# Reading a minibinder's interface, swap by swap

The surface that this binder covered was a patch of mostly hydrophobic side chains on a few strands, bordered by loops, some charged residues and the target's C-terminal tail. It belonged to a putative glutathione-dependent formaldehyde-activating enzyme from Alphaproteobacteria.

The target sequence: MTKLTGQCLCGEISFDADGDVPVMANCHCTACRQSTGSAFATLMFMKQTDVNVTGTPKTYQHSSDTGNTMTKSFCGTCGTPMFTQNSAREGMLGLRAGLINEHQEFTPKVNVYTSSKMQATVLDDALPAFEKMPG

The starting minibinder, 82 residues long: GKELERLKRKIEAFISFFAWNNPTPETSGMFNIEVDSIEIISVSGDTLTAKVYGTLKSGEKRILEASFDAKTINTKSIRIIN

Folding the sequences together gives this model.
Amino acid sequence: MTKLTGQCLCGEISFDADGDVPVMANCHCTACRQSTGSAFATLMFMKQTDVNVTGTPKTYQHSSDTGNTMTKSFCGTCGTPMFTQNSAREGMLGLRAGLINEHQEFTPKVNVYTSSKMQATVLDDALPAFEKMPG
Amino acid sequence: GKELERLKRKIEAFISFFAWNNPTPETSGMFNIEVDSIEIISVSGDTLTAKVYGTLKSGEKRILEASFDAKTINTKSIRIIN
Repeated sequence: MTKLTGQCLCGEISFDADGDVPVMANCHCTACRQSTGSAFATLMFMKQTDVNVTGTPKTYQHSSDTGNTMTKSFCGTCGTPMFTQNSAREGMLGLRAGLINEHQEFTPKVNVYTSSKMQATVLDDALPAFEKMPG
Repeated sequence: GKELERLKRKIEAFISFFAWNNPTPETSGMFNIEVDSIEIISVSGDTLTAKVYGTLKSGEKRILEASFDAKTINTKSIRIIN
């Protein structure tokens, strides 16, 4: 059980969460790089029922490579990217780990989609790396 | 050693994503598994087969059978024994 809190840059959208975090990952796929404007996304996945969101994010939907509907949630005032959802994983919410106040709780276990990694990004070689999703 | 620990972490990541992609009662809680030990069963051609002994965050023990590419040590397949 992990307790997390966080907010967007302007504070209009916040969350508090208490639950298991089955996945902590760095994702280098193109969609993650584009949706964050960053070299990779930092993701913590939790059951949506374990996360209480205050405020109303705006959303953007797009298709994944595999045909799933992806939903990106962001603050409409300050633009902070906050959450991601995958139609293949109903009831799961991906939190952008950079938003959490308890930053020591983010301990990524893996780098995924390294086939789309920015050339300049240097990976921690202590972490397993997969060209796509494992499994 | 350092190589064994890297292998354990790689196997843990594979098991976690296997459980994430295959949500069943049998995979419940396996996304945070800690690999305690690995017991080589056989080596046949390009395939290495092993038992993987792990502990869930709950303290529950799990035994899995995994196969690996013998050169790269990339996981080829996995199944839960208990």

Nothing was measured in a lab; every structure and every effect was a computed prediction.

At the start, the binder's first helix made most of the contacts. Its R6 formed a salt bridge with target D125, while its K10, A13 and F14 lay along the tail. Binder F17 reached target V23, V110, V112, M133 and P134, and binder W20 and N21 met target R89. From a loop, binder F31 rested on target P22. In each round, a script applied one or more swaps to the running best.

## Round 1: A13E and F17H

A13E with F17H was worth a look, because the pair impaired predicted binding. Binder A13 had sat against target V110 and F130, and binder F17 among valines, a methionine and a proline. The variant could not be placed reliably, so its contacts were unknown. Polar side chains plausibly suited these greasy surroundings poorly, though neither swap was isolated. The starting design remained the running best.

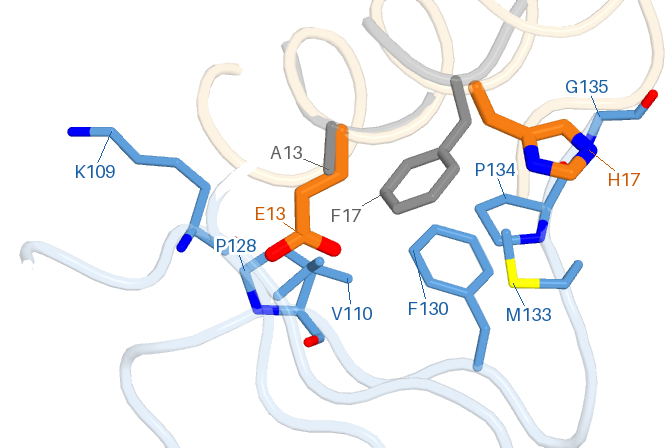
F17H and A13E, laid onto the earlier design's pose, with old side chains in gray, new ones in orange, and target residues including V110, F130 and P134 in blue. Here and below, any dashes link polar atoms that lie close in one sampled model; the text goes by what most predictions agree on, which may be fewer bonds.

## Round 2: K10Y and W20K

Applied to the running best, K10Y and W20K disfavored modelled binding and were dropped. Binder K10 had touched target P128 and F130, while binder W20 had covered target V23, F45, R89 and M92. No trustworthy pose emerged. One possible reading was that a lysine at 20 brought a positive charge too near target R89 and its hydrophobic neighbors.

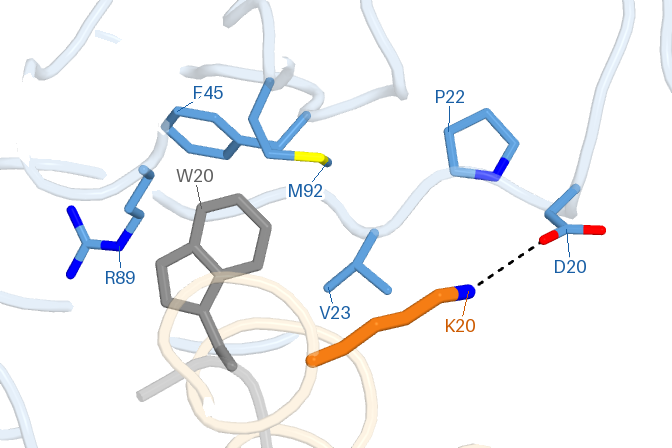
W20K, shown with target V23, F45, R89 and M92.

## Round 3: R6V and K10H

For R6V and K10H, predicted binding moved in neither direction. The valine gave up the salt bridge and hydrogen bond to target D125, and the histidine lay on target P128 and F130 as the lysine had. The salt bridge therefore looked dispensable, as charge pairs exposed to water often are. Neither swap was kept.

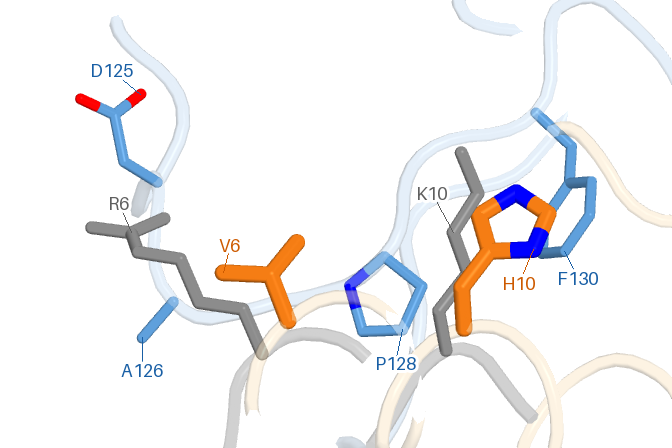
K10H and R6V, with target D125, A126, P128 and F130.

## Round 4: W20M

The swap was W20M, and the computed call was improved binding relative to the running best. Methionine touched the same target residues as tryptophan had, V23, F45, R89 and M92, although a backbone hydrogen bond to R89 disappeared. Next door, binder N21 now settled against that arginine. A slimmer, flexible hydrophobic chain may have fitted the site more comfortably than the rigid ring. W20M was carried forward.

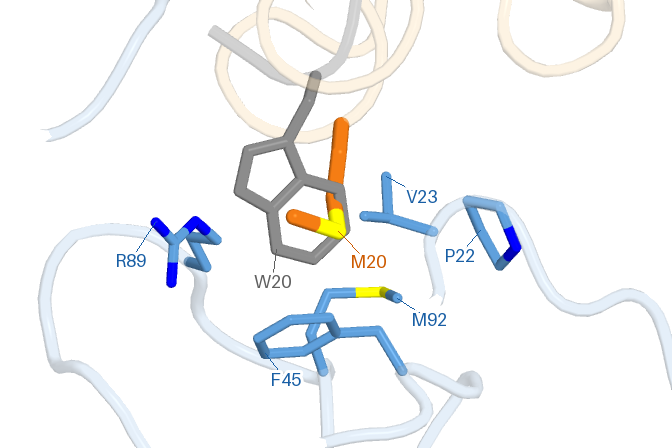
W20M, with target P22, V23, F45, R89 and M92.

## Round 5: A13I, F14S and F31M

On the variant with A13I, F14S and F31M, the predicted verdict was strongly beneficial. On the helix, isoleucine kept alanine's contacts with target V110 and F130 and extended to P134, while serine only grazed the tail that binder F14 had covered. In the loop, binder M31 kept target P22 and traded target D20 for M92.

Elsewhere, binder F17 gained target F45 and R89 while leaving V112, and binder N32 reached target D20. Fuller hydrophobic packing was a reasonable explanation, but no single swap could take the credit. All three entered the running best.

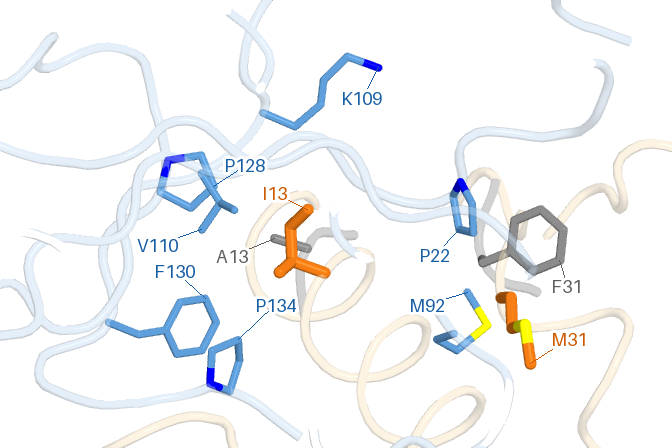
A13I and F31M, with target P22, M92, V110, F130 and P134.

## Round 6: F17G and N74M

F17G with N74M deserved attention, because the pair severely impaired predicted binding. Binder F17 had spanned target V23, F45, R89, M133 and P134, whereas glycine, having no side chain, hardly reached the surface. The methionine at loop position 74 added target F130 and M133 to an existing contact with P134. That extra packing apparently could not make up for the missing ring, and both swaps were discarded.

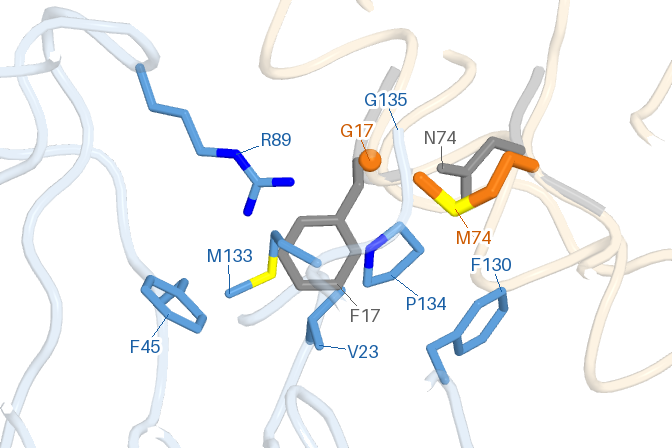
F17G and N74M, with target V23, F45, R89, F130, M133 and P134.

## Round 7: I13V and T75I

Made on the running best, I13V and T75I were predicted to be binding-neutral. Valine, one carbon smaller than isoleucine, still reached target V110, F130 and P134. The new isoleucine in the loop leaned on target G135 and formed a hydrogen bond with it, backbone to backbone. The added contact came with no net benefit, so the running best stood.

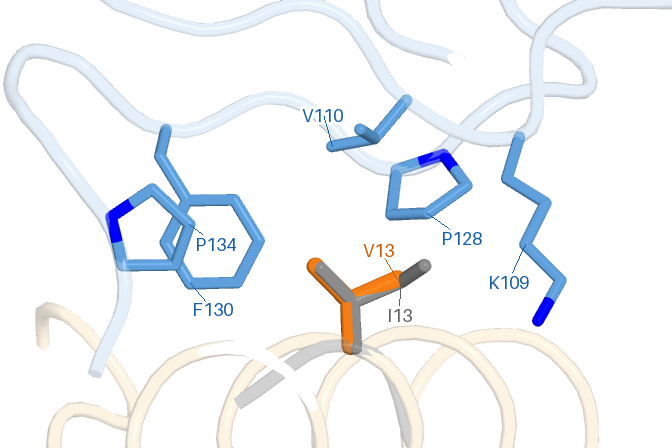
I13V, with target V110, F130 and P134.

## Round 8: K10I, F18W and M20D

For K10I, F18W and M20D, the direction of predicted binding was steeply downward, and none was kept. Binder I10 held on to target P128 but lost F130 and a hydrogen bond to the A129 backbone. Binder W18 touched target G135, as the phenylalanine had.

The aspartate gained a salt bridge with target R89 but surrendered methionine's hydrophobic packing, and binder F17 slipped off target F45 and R89. A charge pair seemed poor compensation for those losses, although the three swaps could not be separated.

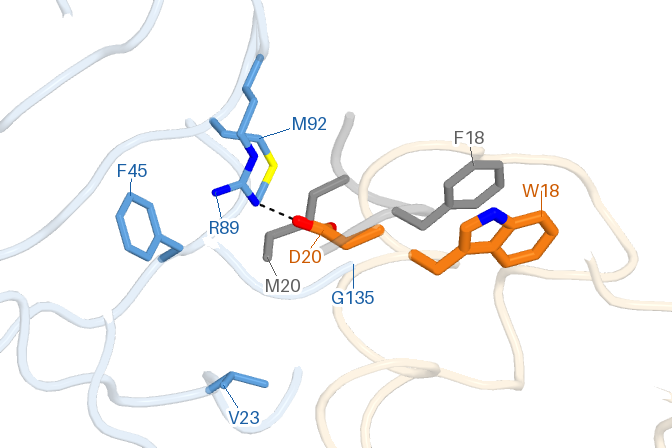
M20D and F18W, with target V23, F45, R89, M92 and G135.

## Round 9: F17W

The swap was F17W, and computed binding was about unchanged from the running best. Tryptophan retained target V23, F45, M133 and P134, added A25, V112 and G135, and let go of R89. The site seemed to have room for a larger aromatic ring without rewarding it. Phenylalanine stayed.

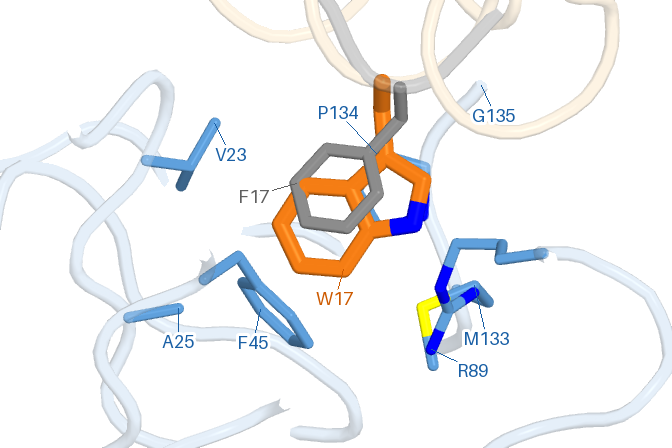
F17W, with target V23, A25, F45, M133 and P134.

## Round 10: T75H

On the T75H variant, the predicted verdict was inconsequential. Threonine in this loop had only brushed target G135; histidine lay against it and made a main-chain hydrogen bond with target P134. Meanwhile, binder I13 lost target P134, and binder N21 stopped packing against target R89. The gains and losses may have cancelled, and the swap was left behind.

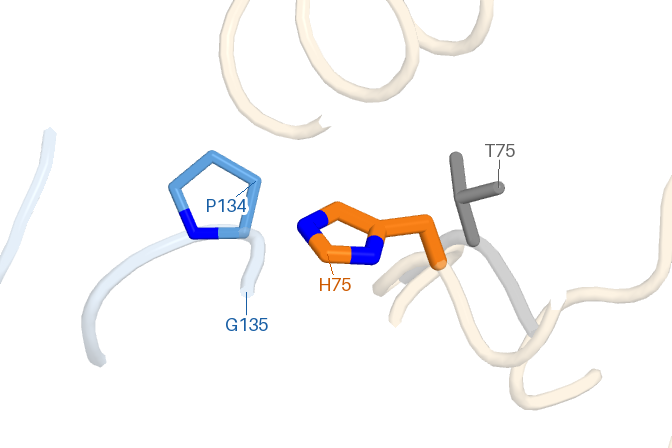
T75H, with target P134 and G135.

## Round 11: S16K and S28E

S16K with S28E was worth a look, because the pair improved predicted binding. Binder S16, on the helix, had scarcely reached target V23. Lysine lay against that valine and hydrogen-bonded to the backbone of target P22, a job suited to a long carbon chain with a polar tip.

Loop position 28 had no lasting target contact before or after, so the lysine was the likelier contributor, though it was not tested alone. The gain came even as binder M20 lost target V23 and F45 and binder R6 lost its salt bridge. Both swaps were carried forward.

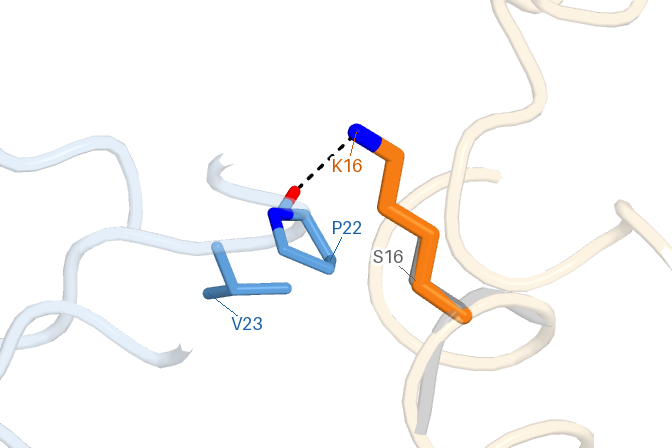
S16K, with target P22 and V23.

## Round 12: S44K, A66G and T72S

Applied to the running best, S44K, A66G and T72S were neutral for modelled binding. Binder positions 44 and 66, both on strands, made no stable contact with the target, and loop position 72 only skimmed target F130 with either side chain. A salt bridge appeared between binder E28 and target K47 without evident benefit. The swaps were not retained.

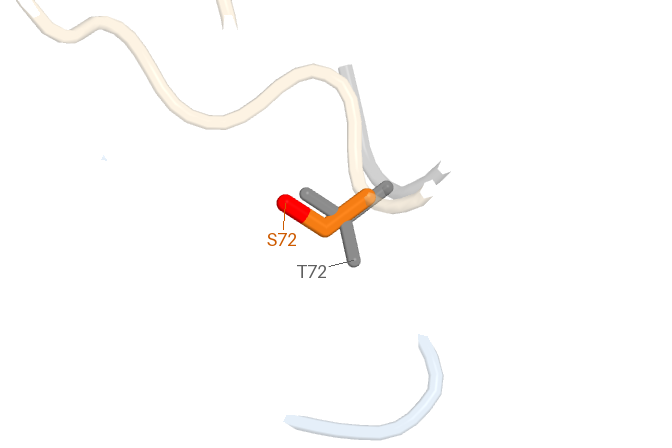
T72S, with no target residue near enough to be drawn.

## Round 13: F17S

For F17S, predicted binding went sharply downward. A small hydroxyl-bearing side chain replaced the ring that had linked target V23 and F45 on the strands with M133 and P134 on the tail, and the binder no longer had a dependable pose. Because this swap came alone, the loss could be assigned to position 17, probably through the removal of hydrophobic bulk. The running best kept F17.

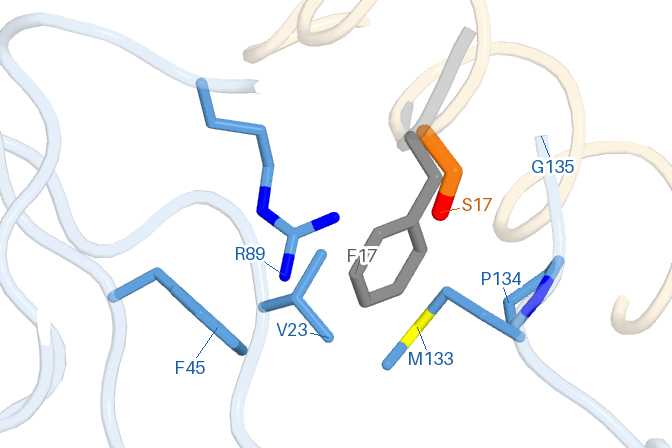
F17S, laid onto the earlier design's pose, with target V23, F45, R89, M133 and P134.

## Round 14: R9F, M20D and T72V

The swaps were R9F, M20D and T72V, and the computed call was greatly weakened binding. Beforehand, binder R9 had hydrogen-bonded to the backbone of target A126, binder M20 had rested on target R89 and M92, and binder T72 had grazed target F130. The new pose was too uncertain to read. Aspartate at 20 had now appeared in two large losses, which made it a suspect, though always in company. All three were dropped.

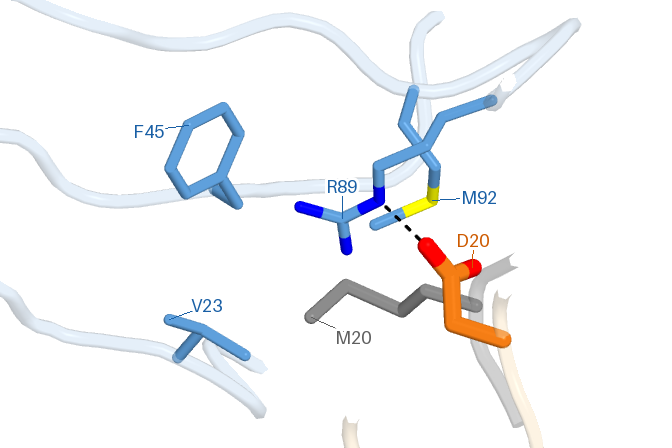
M20D, with target V23, F45, R89 and M92.

## Round 15: M31H and N74S

On the variant with the loop swaps M31H and N74S, the predicted verdict was detrimental. Histidine kept target P22 but lost M92. Serine exchanged packing against target P134 and G135 for a hydrogen bond to the G135 backbone, and binder I13 also lost target P134. Thinner packing in either place could have explained the decline, and neither swap was adopted.

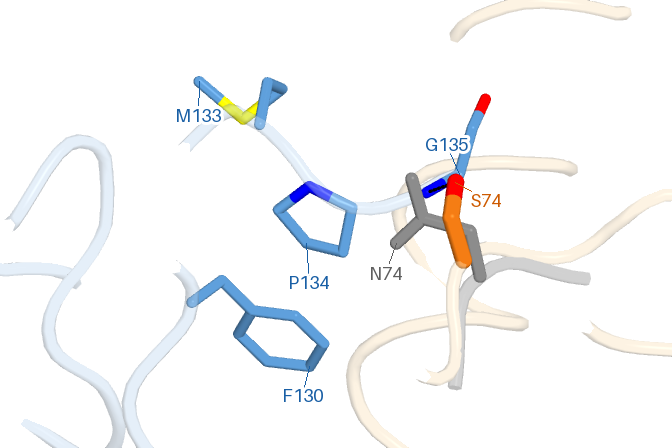
N74S, with target F130, M133, P134 and G135.

## Round 16: K10Y

K10Y merited a look, because it left predicted binding about where it was. Tyrosine reproduced lysine's packing against target P128 and F130, along with the hydrogen bond to the backbone of target A129. This pointed to W20K as the likelier cause of the loss in round 2, although the surrounding design had changed since then. Lysine stayed at 10.

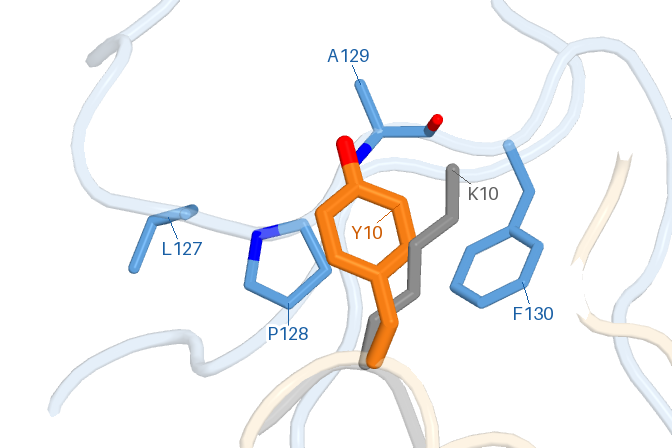
K10Y, with target L127, P128, A129 and F130.

## Round 17: I13V and T75I

Applied to the newer running best, I13V and T75I were again predicted to be binding-neutral. As in round 7, valine preserved the contacts with target V110, F130 and P134, and binder I75 made a main-chain hydrogen bond with target G135. Either branched side chain seemed adequate at 13. The running best did not change.

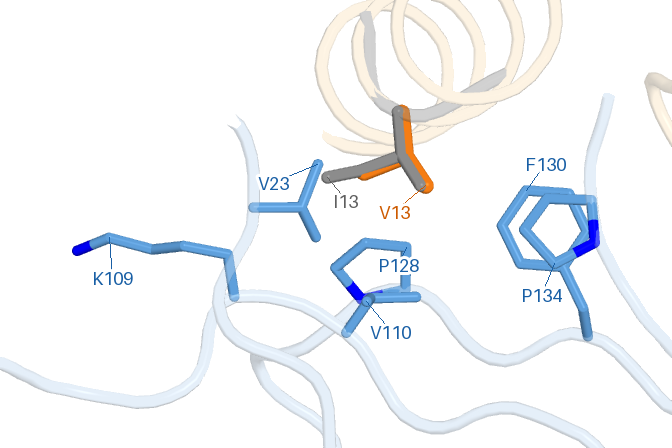
I13V, with target V23, V110, F130 and P134.

## Round 18: I13M, M20Y and I73W

For I13M, M20Y and I73W, the direction of computed binding was downward. Binder M13 lost target P134, but binder Y20 added target F45, and binder W73 reached from its loop to target F130, P134 and G135. Elsewhere, binder K10 lost target P128 and A129, and binder F17 lost target F45. The bulkier residues may have unsettled the helix, though the contacts singled out no culprit. The set was discarded.

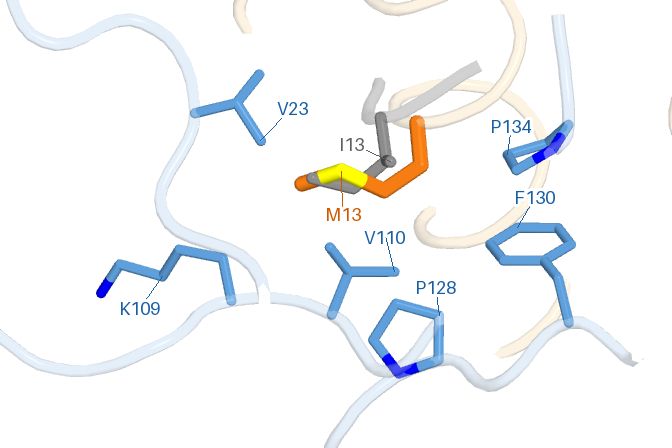
I13M, with target V110, P128, F130 and P134.

## Round 19: T75H

The swap was T75H, and predicted binding was essentially unchanged relative to the running best. Histidine packed against target G135 and hydrogen-bonded to it, while binder F18 and N74 lost their packing there. The binder seemed merely to have exchanged one hold on the tail's tip for another, and threonine stayed.

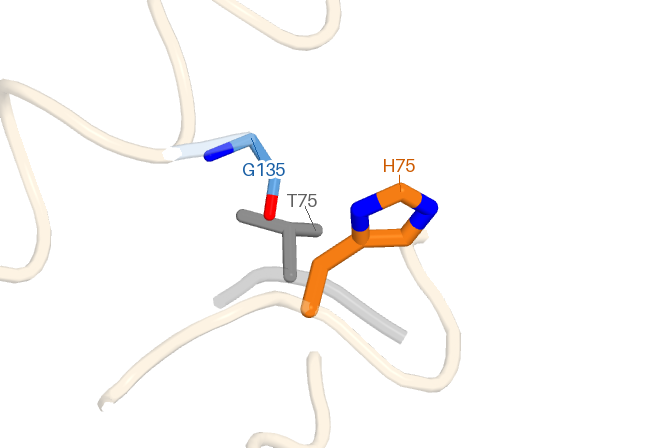
T75H, with target G135.

## The design with A13I, F14S, S16K, W20M, S28E and F31M

The overall best was the design from round 11, which also carried the swaps from rounds 4 and 5. Its interface was predicted with confidence, and its expected binding was far better than that of the start.

Its sequence: GKELERLKRKIEISIKFFAMNNPTPETEGMMNIEVDSIEIISVSGDTLTAKVYGTLKSGEKRILEASFDAKTINTKSIRIIN

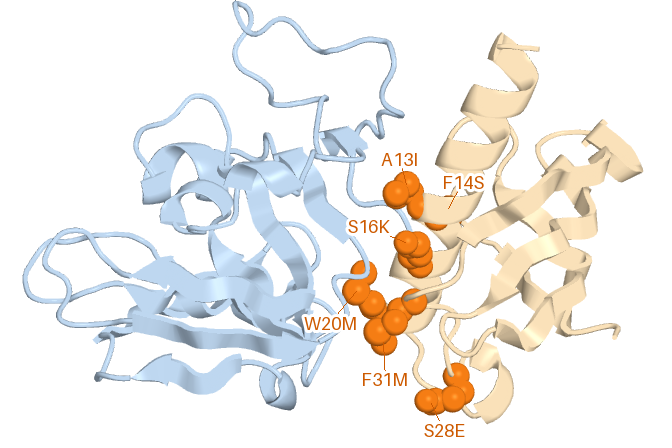
The whole final complex, with the target in pale blue, the binder in pale orange, and side chains that differ from the start as orange spheres.

## What this target wanted from a binder

The predictions favored a helix laying hydrophobic side chains at binder positions 13, 17 and 20 across the target's strands and tail. The clearest preference was for a large hydrophobic ring at 17, against target V23, F45, M133 and P134. Phenylalanine and tryptophan served about equally, serine fared far worse, and combinations containing glycine or histidine also lost ground.

At binder position 20, beside target R89 and M92, methionine was favored over tryptophan. At 13, facing target V110, F130 and P134, isoleucine or valine appeared in the best-ranked variants. Every variant with a charge at either position fared worse, although each carried other swaps too.

Around that core, the favored design had lysine at 16 reaching target P22 and V23, and methionine at 31 against target P22 and M92, each introduced as part of a group. Binder position 10 accepted lysine, histidine or tyrosine. Extra contacts from position 75 to the tail's tip brought no predicted gain, and salt bridges came and went without tracking the outcome. Above all, the predictions argued against trading the helix's hydrophobic packing for small polar or charged side chains.